The starting design was a 64-residue minibinder that sat against its target, a DinB superfamily protein, using two helices and the loop after them. All structures and binding effects here were computed, so please read them as predictions rather than measurements.

Target sequence: MTWTAPEFEPIPTPRVGDERIQLVGLLQTSRRCLLHKCSGLTAEQLATRAVPPSDLSLLGLIRHCADVERHWFRRRFLGEWATLPLLYEDGAGGKQSFTAVDPARAADDHATLVAEWAAVDEALAGRGPDDGYHDRNLGEVSLRWVYHHVVTEYQRHCGHADLLRERIDGVVGL

Starting binder: PSEEYRELAVALAKYLYRLVRAGADAEIVDAYQDVYDAYWYGEWYTPEEFAAVVDDTIELLERR

Folding the sequences together gives this model.
Amino acid sequence: MTWTAPEFEPIPTPRVGDERIQLVGLLQTSRRCLLHKCSGLTAEQLATRAVPPSDLSLLGLIRHCADVERHWFRRRFLGEWATLPLLYEDGAGGKQSFTAVDPARAADDHATLVAEWAAVDEALAGRGPDDGYHDRNLGEVSLRWVYHHVVTEYQRHCGHADLLRERIDGVVGL
Amino acid sequence: PSEEYRELAVALAKYLYRLVRAGADAEIVDAYQDVYDAYWYGEWYTPEEFAAVVDDTIELLERR
């Protein structure tokens, strides 16, 4: 049997609750939005660069978003630059996620993103929106800002994912 | 920034990352962060600021 991407149902964003509840909820909605658009596709379909001349593929987006979460939450916010390597990049940021896509690795890359979600959730346990850190290049940064930045990354890429999916099998997203 | 400076930033980032993974000191970790941001988030920088990050990193490496 050929492996296919696990099914992920979308979830609504929280419309009430304190800011932390809404930020965490937005992140969860965004994560599931991306994998929802990958649901049921084969490894070869995920690896397809379906919108030439772009190097974007759904599998590349999975790889990229795993490193986005790792980088922004764990490396930058928690200061783990020296101890926590990127998953896919050799230090140059972003490009190898897409150029080194391999359908033989699709199941592993998909599972890696889900594992990164769990690692980020655990690392951020007990933290709130007003918690901050000193970013060497950005100055004082709050966790609120980091959540918004990562959510924005996901949602922009969900737009890319919709067009990629439509080209692959005709399923229309948003 | 110019294509040459962008290519230098990529090369520097890759080199510095190898040093960071090998246990480099804070000065190298800081330089890596600077070059990483210049490469990845170049839109945050004027061309002059971008060039300064690259030039300062090269100077750092030459004096070590």
């Amino acid at each position: 049997m050929t492996w296919t991407a696990p099914e992920f149902e979308p979830i609504p964003t929280p419309r009430v609750g304190d800011e932390r509840i809404q930020l965490v909820g937005l992140l969860q909605t965004s994560r599931r939005c991306l994998l929802h658009k990958c649901s049921g596709l084969t490894a070869e379909q995920l690896a397809t660069r379906a919108v030439p001349p772009s190097d974007l593929s759904l599998l590349g987006l999975i790889r990229h978003c795993a490193d986005v979460e790792r980088h922004w939450f764990r490396r930058r916010f928690l200061g783990e630059w020296a101890t926590l390597p990127l998953l896919y990049e050799d230090g140059a940021g972003g490009k190898q996620s897409f150029t080194a896509v391999d359908p033989a690795r699709a199941a592993d890359d998909h599972a890696t993103l889900v594992a990164e979600w769990a690692a980020v959730d655990e690392a951020l346990a007990g933290r709130g929106p007003d918690d901050g850190y000193h970013d060497r290049n950005l100055g004082e940064v709050s966790l609120r800002w980091v959540y918004h930045h990562v959510v924005t990354e996901y949602q922009r890429h969900c737009g890319h994912a919709d067009l990629l999916r439509e080209r692959i099998d005709g399923v229309v997203g948003l | 920034p110019s294509e040459e400076y962008r290519e230098l930033a990529v090369a520097l980032a890759k080199y510095l990352y190898r040093l960071v993974r090998a246990g480099a000191d804070a000065e190298i970790v800081d330089a890596y962060q600077d070059v990483y941001d210049a490469y990845w988030y170049g839109e945050w920088y004027t061309p002059e600021e971008f060039a300064a990050v690259v030039d300062d990193t090269i100077e750092l490496l030459e004096r070590r």

From the binder's first helix, Lys14, Tyr17 and Val20 lay along the target's loop residues between Ala82 and Ala92. The second helix set Asp30, Asp34 and Asp37 against a polar patch formed by target Arg76, Arg136 and Asn137, while binder Tyr32, Gln33 and Tyr36 gathered around target Trp81. Binder Tyr39 and Trp40 reached the target loop near Gly93, and just past the helix, Tyr41 and Trp44 rested on target Trp72 and Leu138, respectively.

The first step was Asp34Glu in the binder's second helix, and its predicted binding placed it below the starting design. Aspartate had nestled against target Arg136, formed a salt bridge with it and hydrogen-bonded to target Asn137. Glutamate kept only the salt bridge. Although binder Tyr32 and Tyr45 gained hydrogen bonds elsewhere, the extra methylene probably left the carboxylate poorly placed to serve both partners. Asp34 stayed.

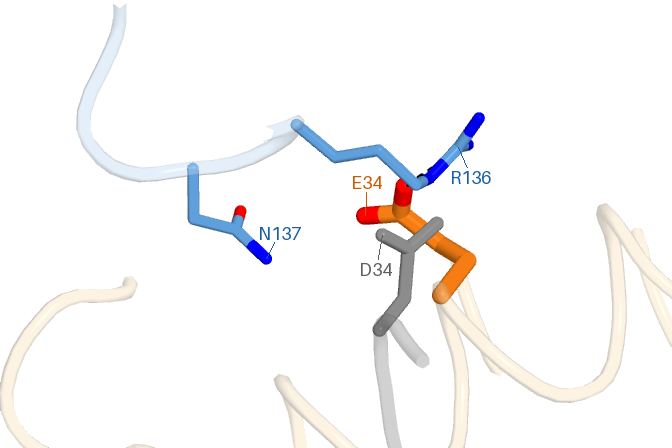
Asp34Glu is shown beside target Arg136 and Asn137, with the old side chain gray, the new one orange and target residues blue. In every panel, a dashed line is a polar contact in that particular model; a bond that most other predictions lack is treated as absent in the text.

Benchmarked against the starting design, Asp37Ser, one helical turn along, ranked about equally for predicted binding. Serine replaced the salt bridge to target Arg76 with a hydrogen bond and kept the one to target Asn137. It also removed a negative charge from beside target Asp135, so lost attraction and relieved repulsion may have cancelled. The substitution was not kept.

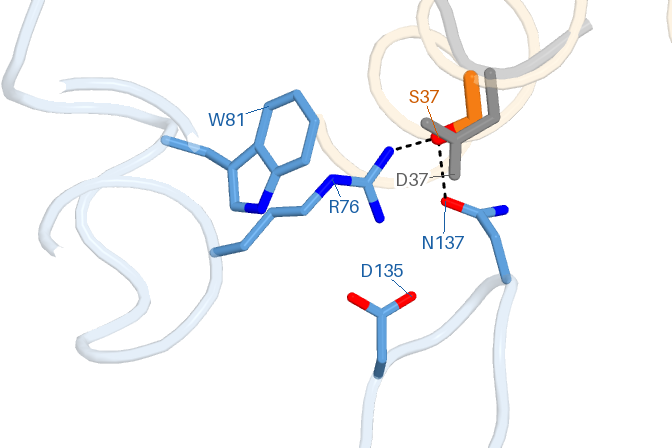
Asp37Ser is shown among target Arg76, Trp81, Asp135 and Asn137.

Tyr45Phe, in the binder's loop, was predicted to enhance affinity. Both rings only grazed target Asn137, so the local contacts did not explain the gain. Elsewhere, binder Arg21 settled against target Pro85 and binder Tyr32 hydrogen-bonded to the backbone of target Gly91, which may reflect a subtle change in seating. This became the best design so far.

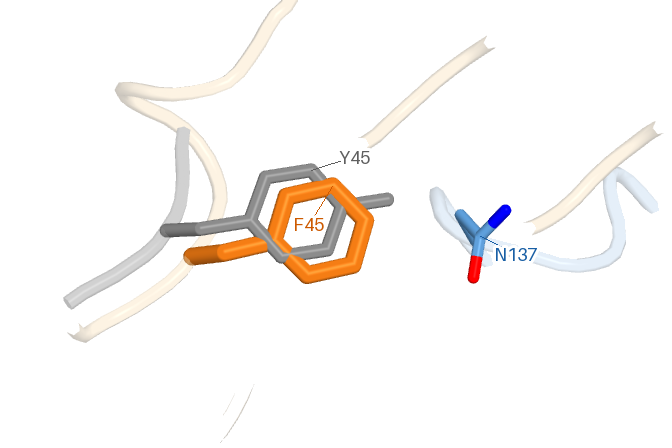
Tyr45Phe is shown next to target Asn137.

Modelling of Tyr41Phe, in the same loop, placed it below the best design so far. The ring still lay against target Trp72, but without a hydroxyl it lost its hydrogen bond to that residue. That bond seemed to be worth more than the ones binder Trp40 gained to the backbone of target Ala92 and Gly93. Tyr41 was retained.

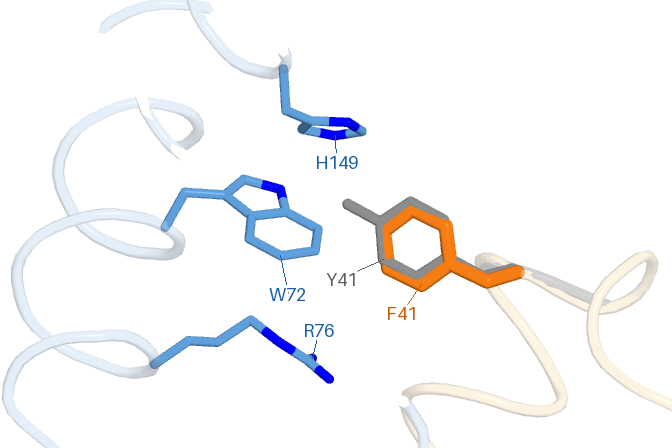
Tyr41Phe is shown with target Trp72, Arg76 and His149.

Compared with the best design so far, the charge reversal Asp34Arg ranked about the same for computed binding. Arginine still touched target Arg136, but put like charges together and gave up both the salt bridge and the hydrogen bond to target Asn137. On the first helix, Lys14 lost its salt bridge to target Asp90, while Tyr17 traded its bond to the target Leu86 backbone for contacts with target Glu89, Ala92 and Gly93. These changes did not readily explain a tie, and Asp34 remained.

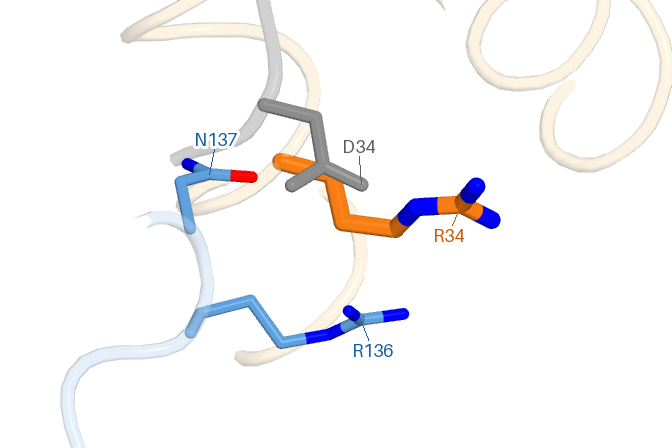
Asp34Arg is shown beside target Arg136 and Asn137.

Asp30Trp, in the second helix, was predicted to lower affinity sharply. Aspartate had held target Arg136 through packing, a salt bridge and a hydrogen bond from the binder's backbone. The variant could not be placed reliably on the target, leaving no new contacts to interpret. The large indole may have been hard to accommodate, and it was dropped.

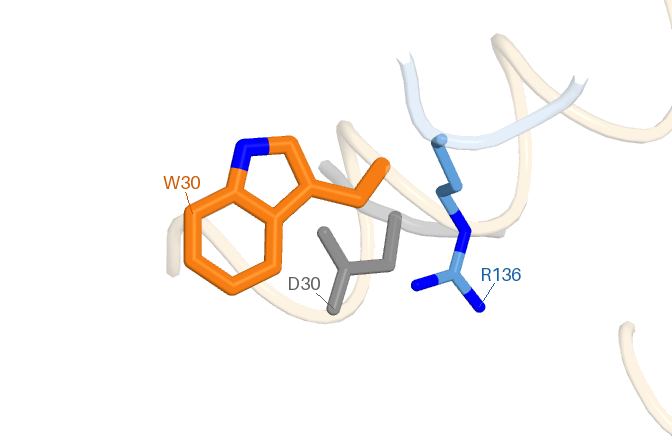
Asp30Trp is shown near target Arg136, with the variant laid onto the earlier design's pose.

The next step, Asp34Thr, fell below the best design so far in predicted binding. Threonine offered a hydrogen bond to target Arg136, but lost the salt bridge, the packing and the link to target Asn137. The short, branched side chain apparently could not reproduce aspartate's fit, and it was not kept.

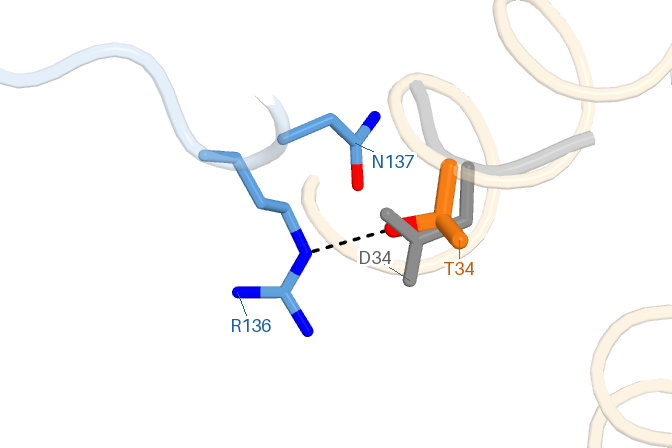
Asp34Thr is shown with target Arg136 and Asn137.

Set against the best design so far, Trp44Phe in the binder's loop ranked lower for modelled binding. Either ring leaned on target Leu138, so no lost partner explained the drop. Tryptophan's broader surface may simply have covered the leucine better. Trp44 stayed.

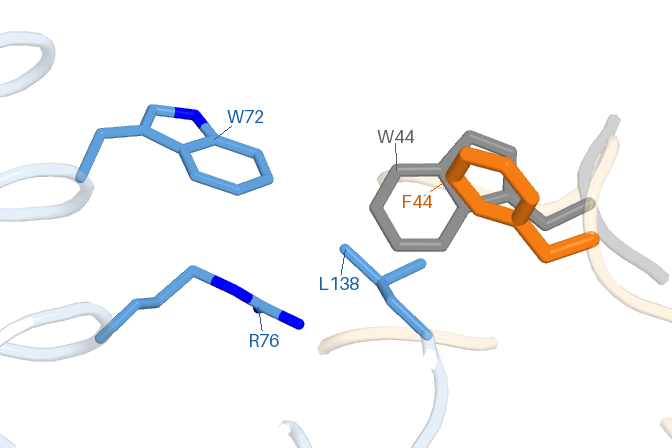
Trp44Phe is shown among target Trp72, Arg76 and Leu138.

Back on the second helix, Asp30Ile was computed to be strongly affinity-lowering. As with tryptophan, no trustworthy bound arrangement emerged to compare with aspartate's hold on target Arg136. The two results suggested that bulky hydrophobic side chains suited this polar site poorly, and isoleucine was discarded too.

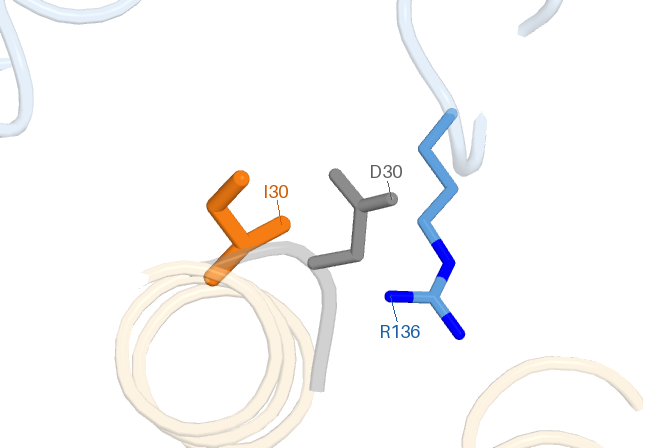
Asp30Ile is shown near target Arg136, with the variant superimposed on the earlier design's pose.

The prediction for Ala13Ser, in the first helix, put it roughly level with the best design so far. Alanine's contact with target Ala92 gave way to a hydrogen bond from serine to the target Gly91 backbone. Binder Trp44 also reached target Arg76, but binder Lys14 lost its packing against target Asp90 and binder Tyr17 its bond to target Leu86. Gains and losses plausibly balanced, and Ala13 remained.

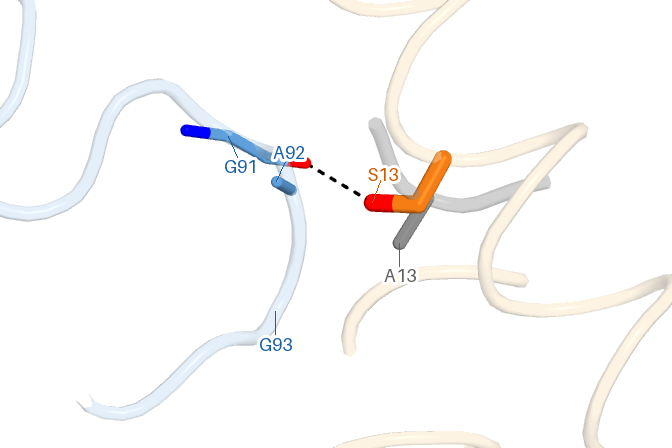
Ala13Ser is shown beside target Gly91, Ala92 and Gly93.

Benchmarked against the best design so far, Arg21Gln, further along that helix, ranked about equally for predicted binding. Arginine had rested on target Pro85, which glutamine hardly reached, and binder Trp44 again met target Arg76. Arginine's charge therefore seemed to contribute little here. The substitution was not carried forward.

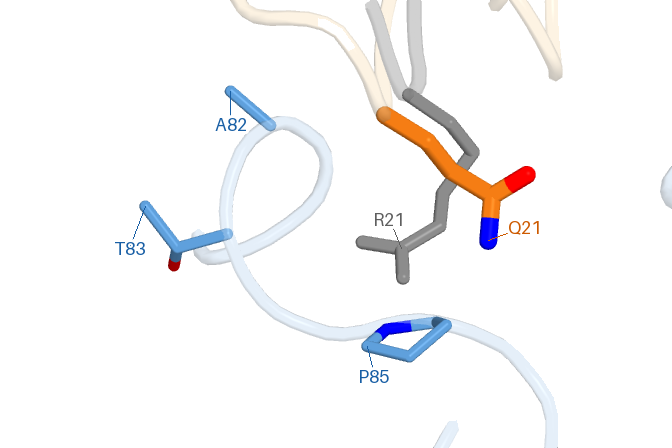
Arg21Gln is shown with target Ala82, Thr83 and Pro85.

At the same position, Arg21Phe was predicted to be affinity-enhancing. Where arginine had touched only target Pro85, phenylalanine lay across target Ala82, Thr83, Leu84 and Pro85. A flat, nonpolar ring can cover proline and neighbouring backbone well, which probably accounted for the gain. Binder Trp44 also contacted target Arg76, but that had happened with glutamine without an improvement. Phe21 joined Phe45 in the best design so far.

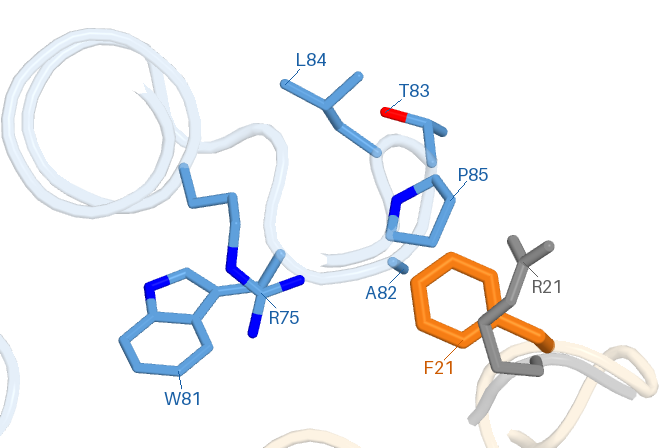
Arg21Phe is shown with target Arg75 and the stretch from Trp81 to Pro85.

Modelling Asp34Arg again, now with Phe21 present, placed it below the best design so far. As before, arginine brought a positive charge up to target Arg136 and lost aspartate's polar contacts, while binder Tyr17 lost its bond to target Leu86. This time the backbone of binder Asp30 also let go of target Arg136, although that of binder Gln33 bonded to target Asn137. Tolerance of the reversal apparently depended on the rest of the design. Asp34 was retained.

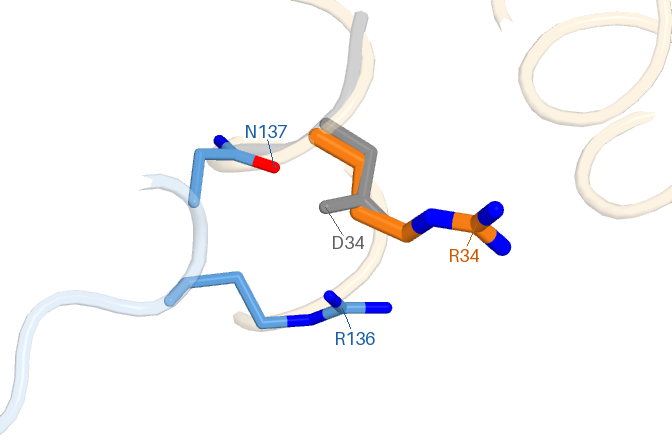
Asp34Arg is shown next to target Arg136 and Asn137.

Relative to the best design so far, Gln33Tyr in the second helix ranked lower for computed binding. Tyrosine kept glutamine's contacts with target Trp81 and Arg136, added target Arg76 and Asp135, and hydrogen-bonded to the latter. Binder Val29 also reached target Ala82. However, hydrogen bonds from binder Tyr17 to target Leu86 and from the binder Asp30 backbone to target Arg136 disappeared. The larger ring may have won its contacts by disturbing the wider fit, and it was not kept.

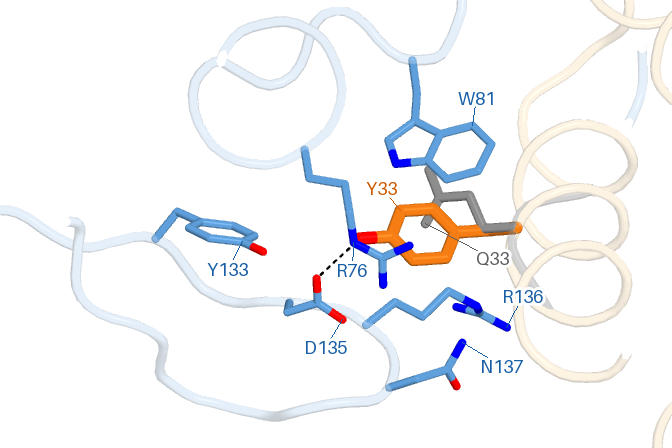
Gln33Tyr is shown among target Arg76, Trp81, Tyr133, Asp135, Arg136 and Asn137.

Asp30Ala was predicted to roughly preserve affinity. Alanine lost the salt bridge to target Arg136 but kept the packing and backbone hydrogen bond, and binder Trp40 gained a contact with target Ala92. This suggested that the large penalties for tryptophan and isoleucine came more from bulk or shape than from the missing charge. Asp30 stayed in place.

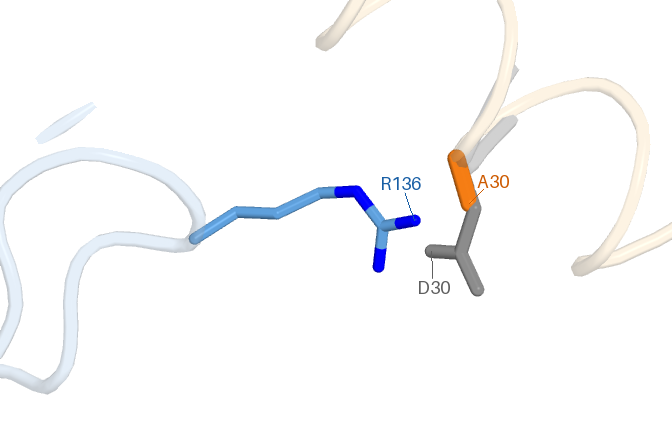
Asp30Ala is shown beside target Arg136.

Predicted binding for Trp40Glu, at the end of the second helix, placed it above the best design so far. In that design, tryptophan had lain against target Glu89 and Gly94. Glutamate instead hydrogen-bonded to the backbone of target Gly93 and Gly94. Glycines leave their backbone amides accessible, so a carboxylate probably matched this loop better than an indole did. Glu40 was kept.

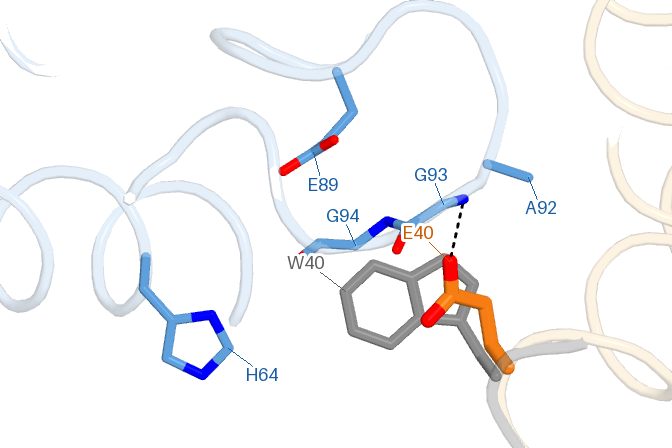
Trp40Glu is shown with target His64, Glu89, Ala92, Gly93 and Gly94.

The best design overall combined Arg21Phe, Trp40Glu and Tyr45Phe. It ranked far above the start for predicted binding, and its interface was modelled with confidence.

Final binder: PSEEYRELAVALAKYLYRLVFAGADAEIVDAYQDVYDAYEYGEWFTPEEFAAVVDDTIELLERR

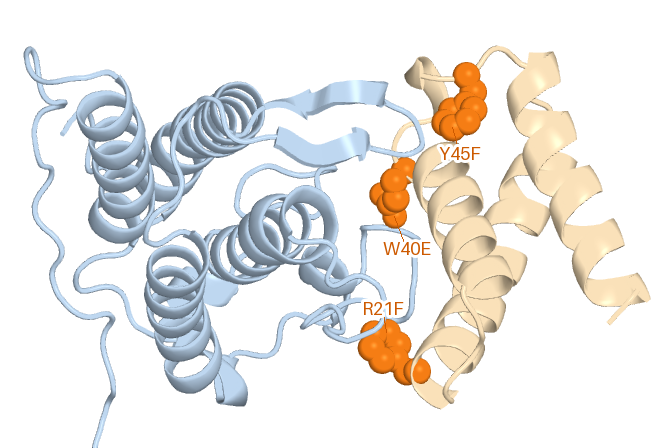
The whole final complex is shown with the target pale blue, the binder pale orange and the side chains that differ from the start as orange spheres.

For your own designs, the predictions favored different chemistry at two parts of the target's loop surface: phenylalanine at binder position 21 to cover target Ala82 through Pro85, and glutamate at 40 to accept hydrogen bonds from target Gly93 and Gly94. In the binder's loop, they favored tyrosine at 41 for its bond to target Trp72, tryptophan at 44 against target Leu138 and, for less clear reasons, phenylalanine at 45. Binder Lys14, Tyr17, Val20, Tyr32, Tyr36 and Tyr39 also carried the interface, but were never varied.

Facing target Arg136 and Asn137, nothing tried surpassed aspartate at binder position 34, while alanine at 30 and serine at 37 did about as well as the original aspartates. The predictions argued against glutamate, threonine and, less consistently, arginine at 34, against tyrosine at 33, and most strongly against bulky hydrophobic side chains at 30.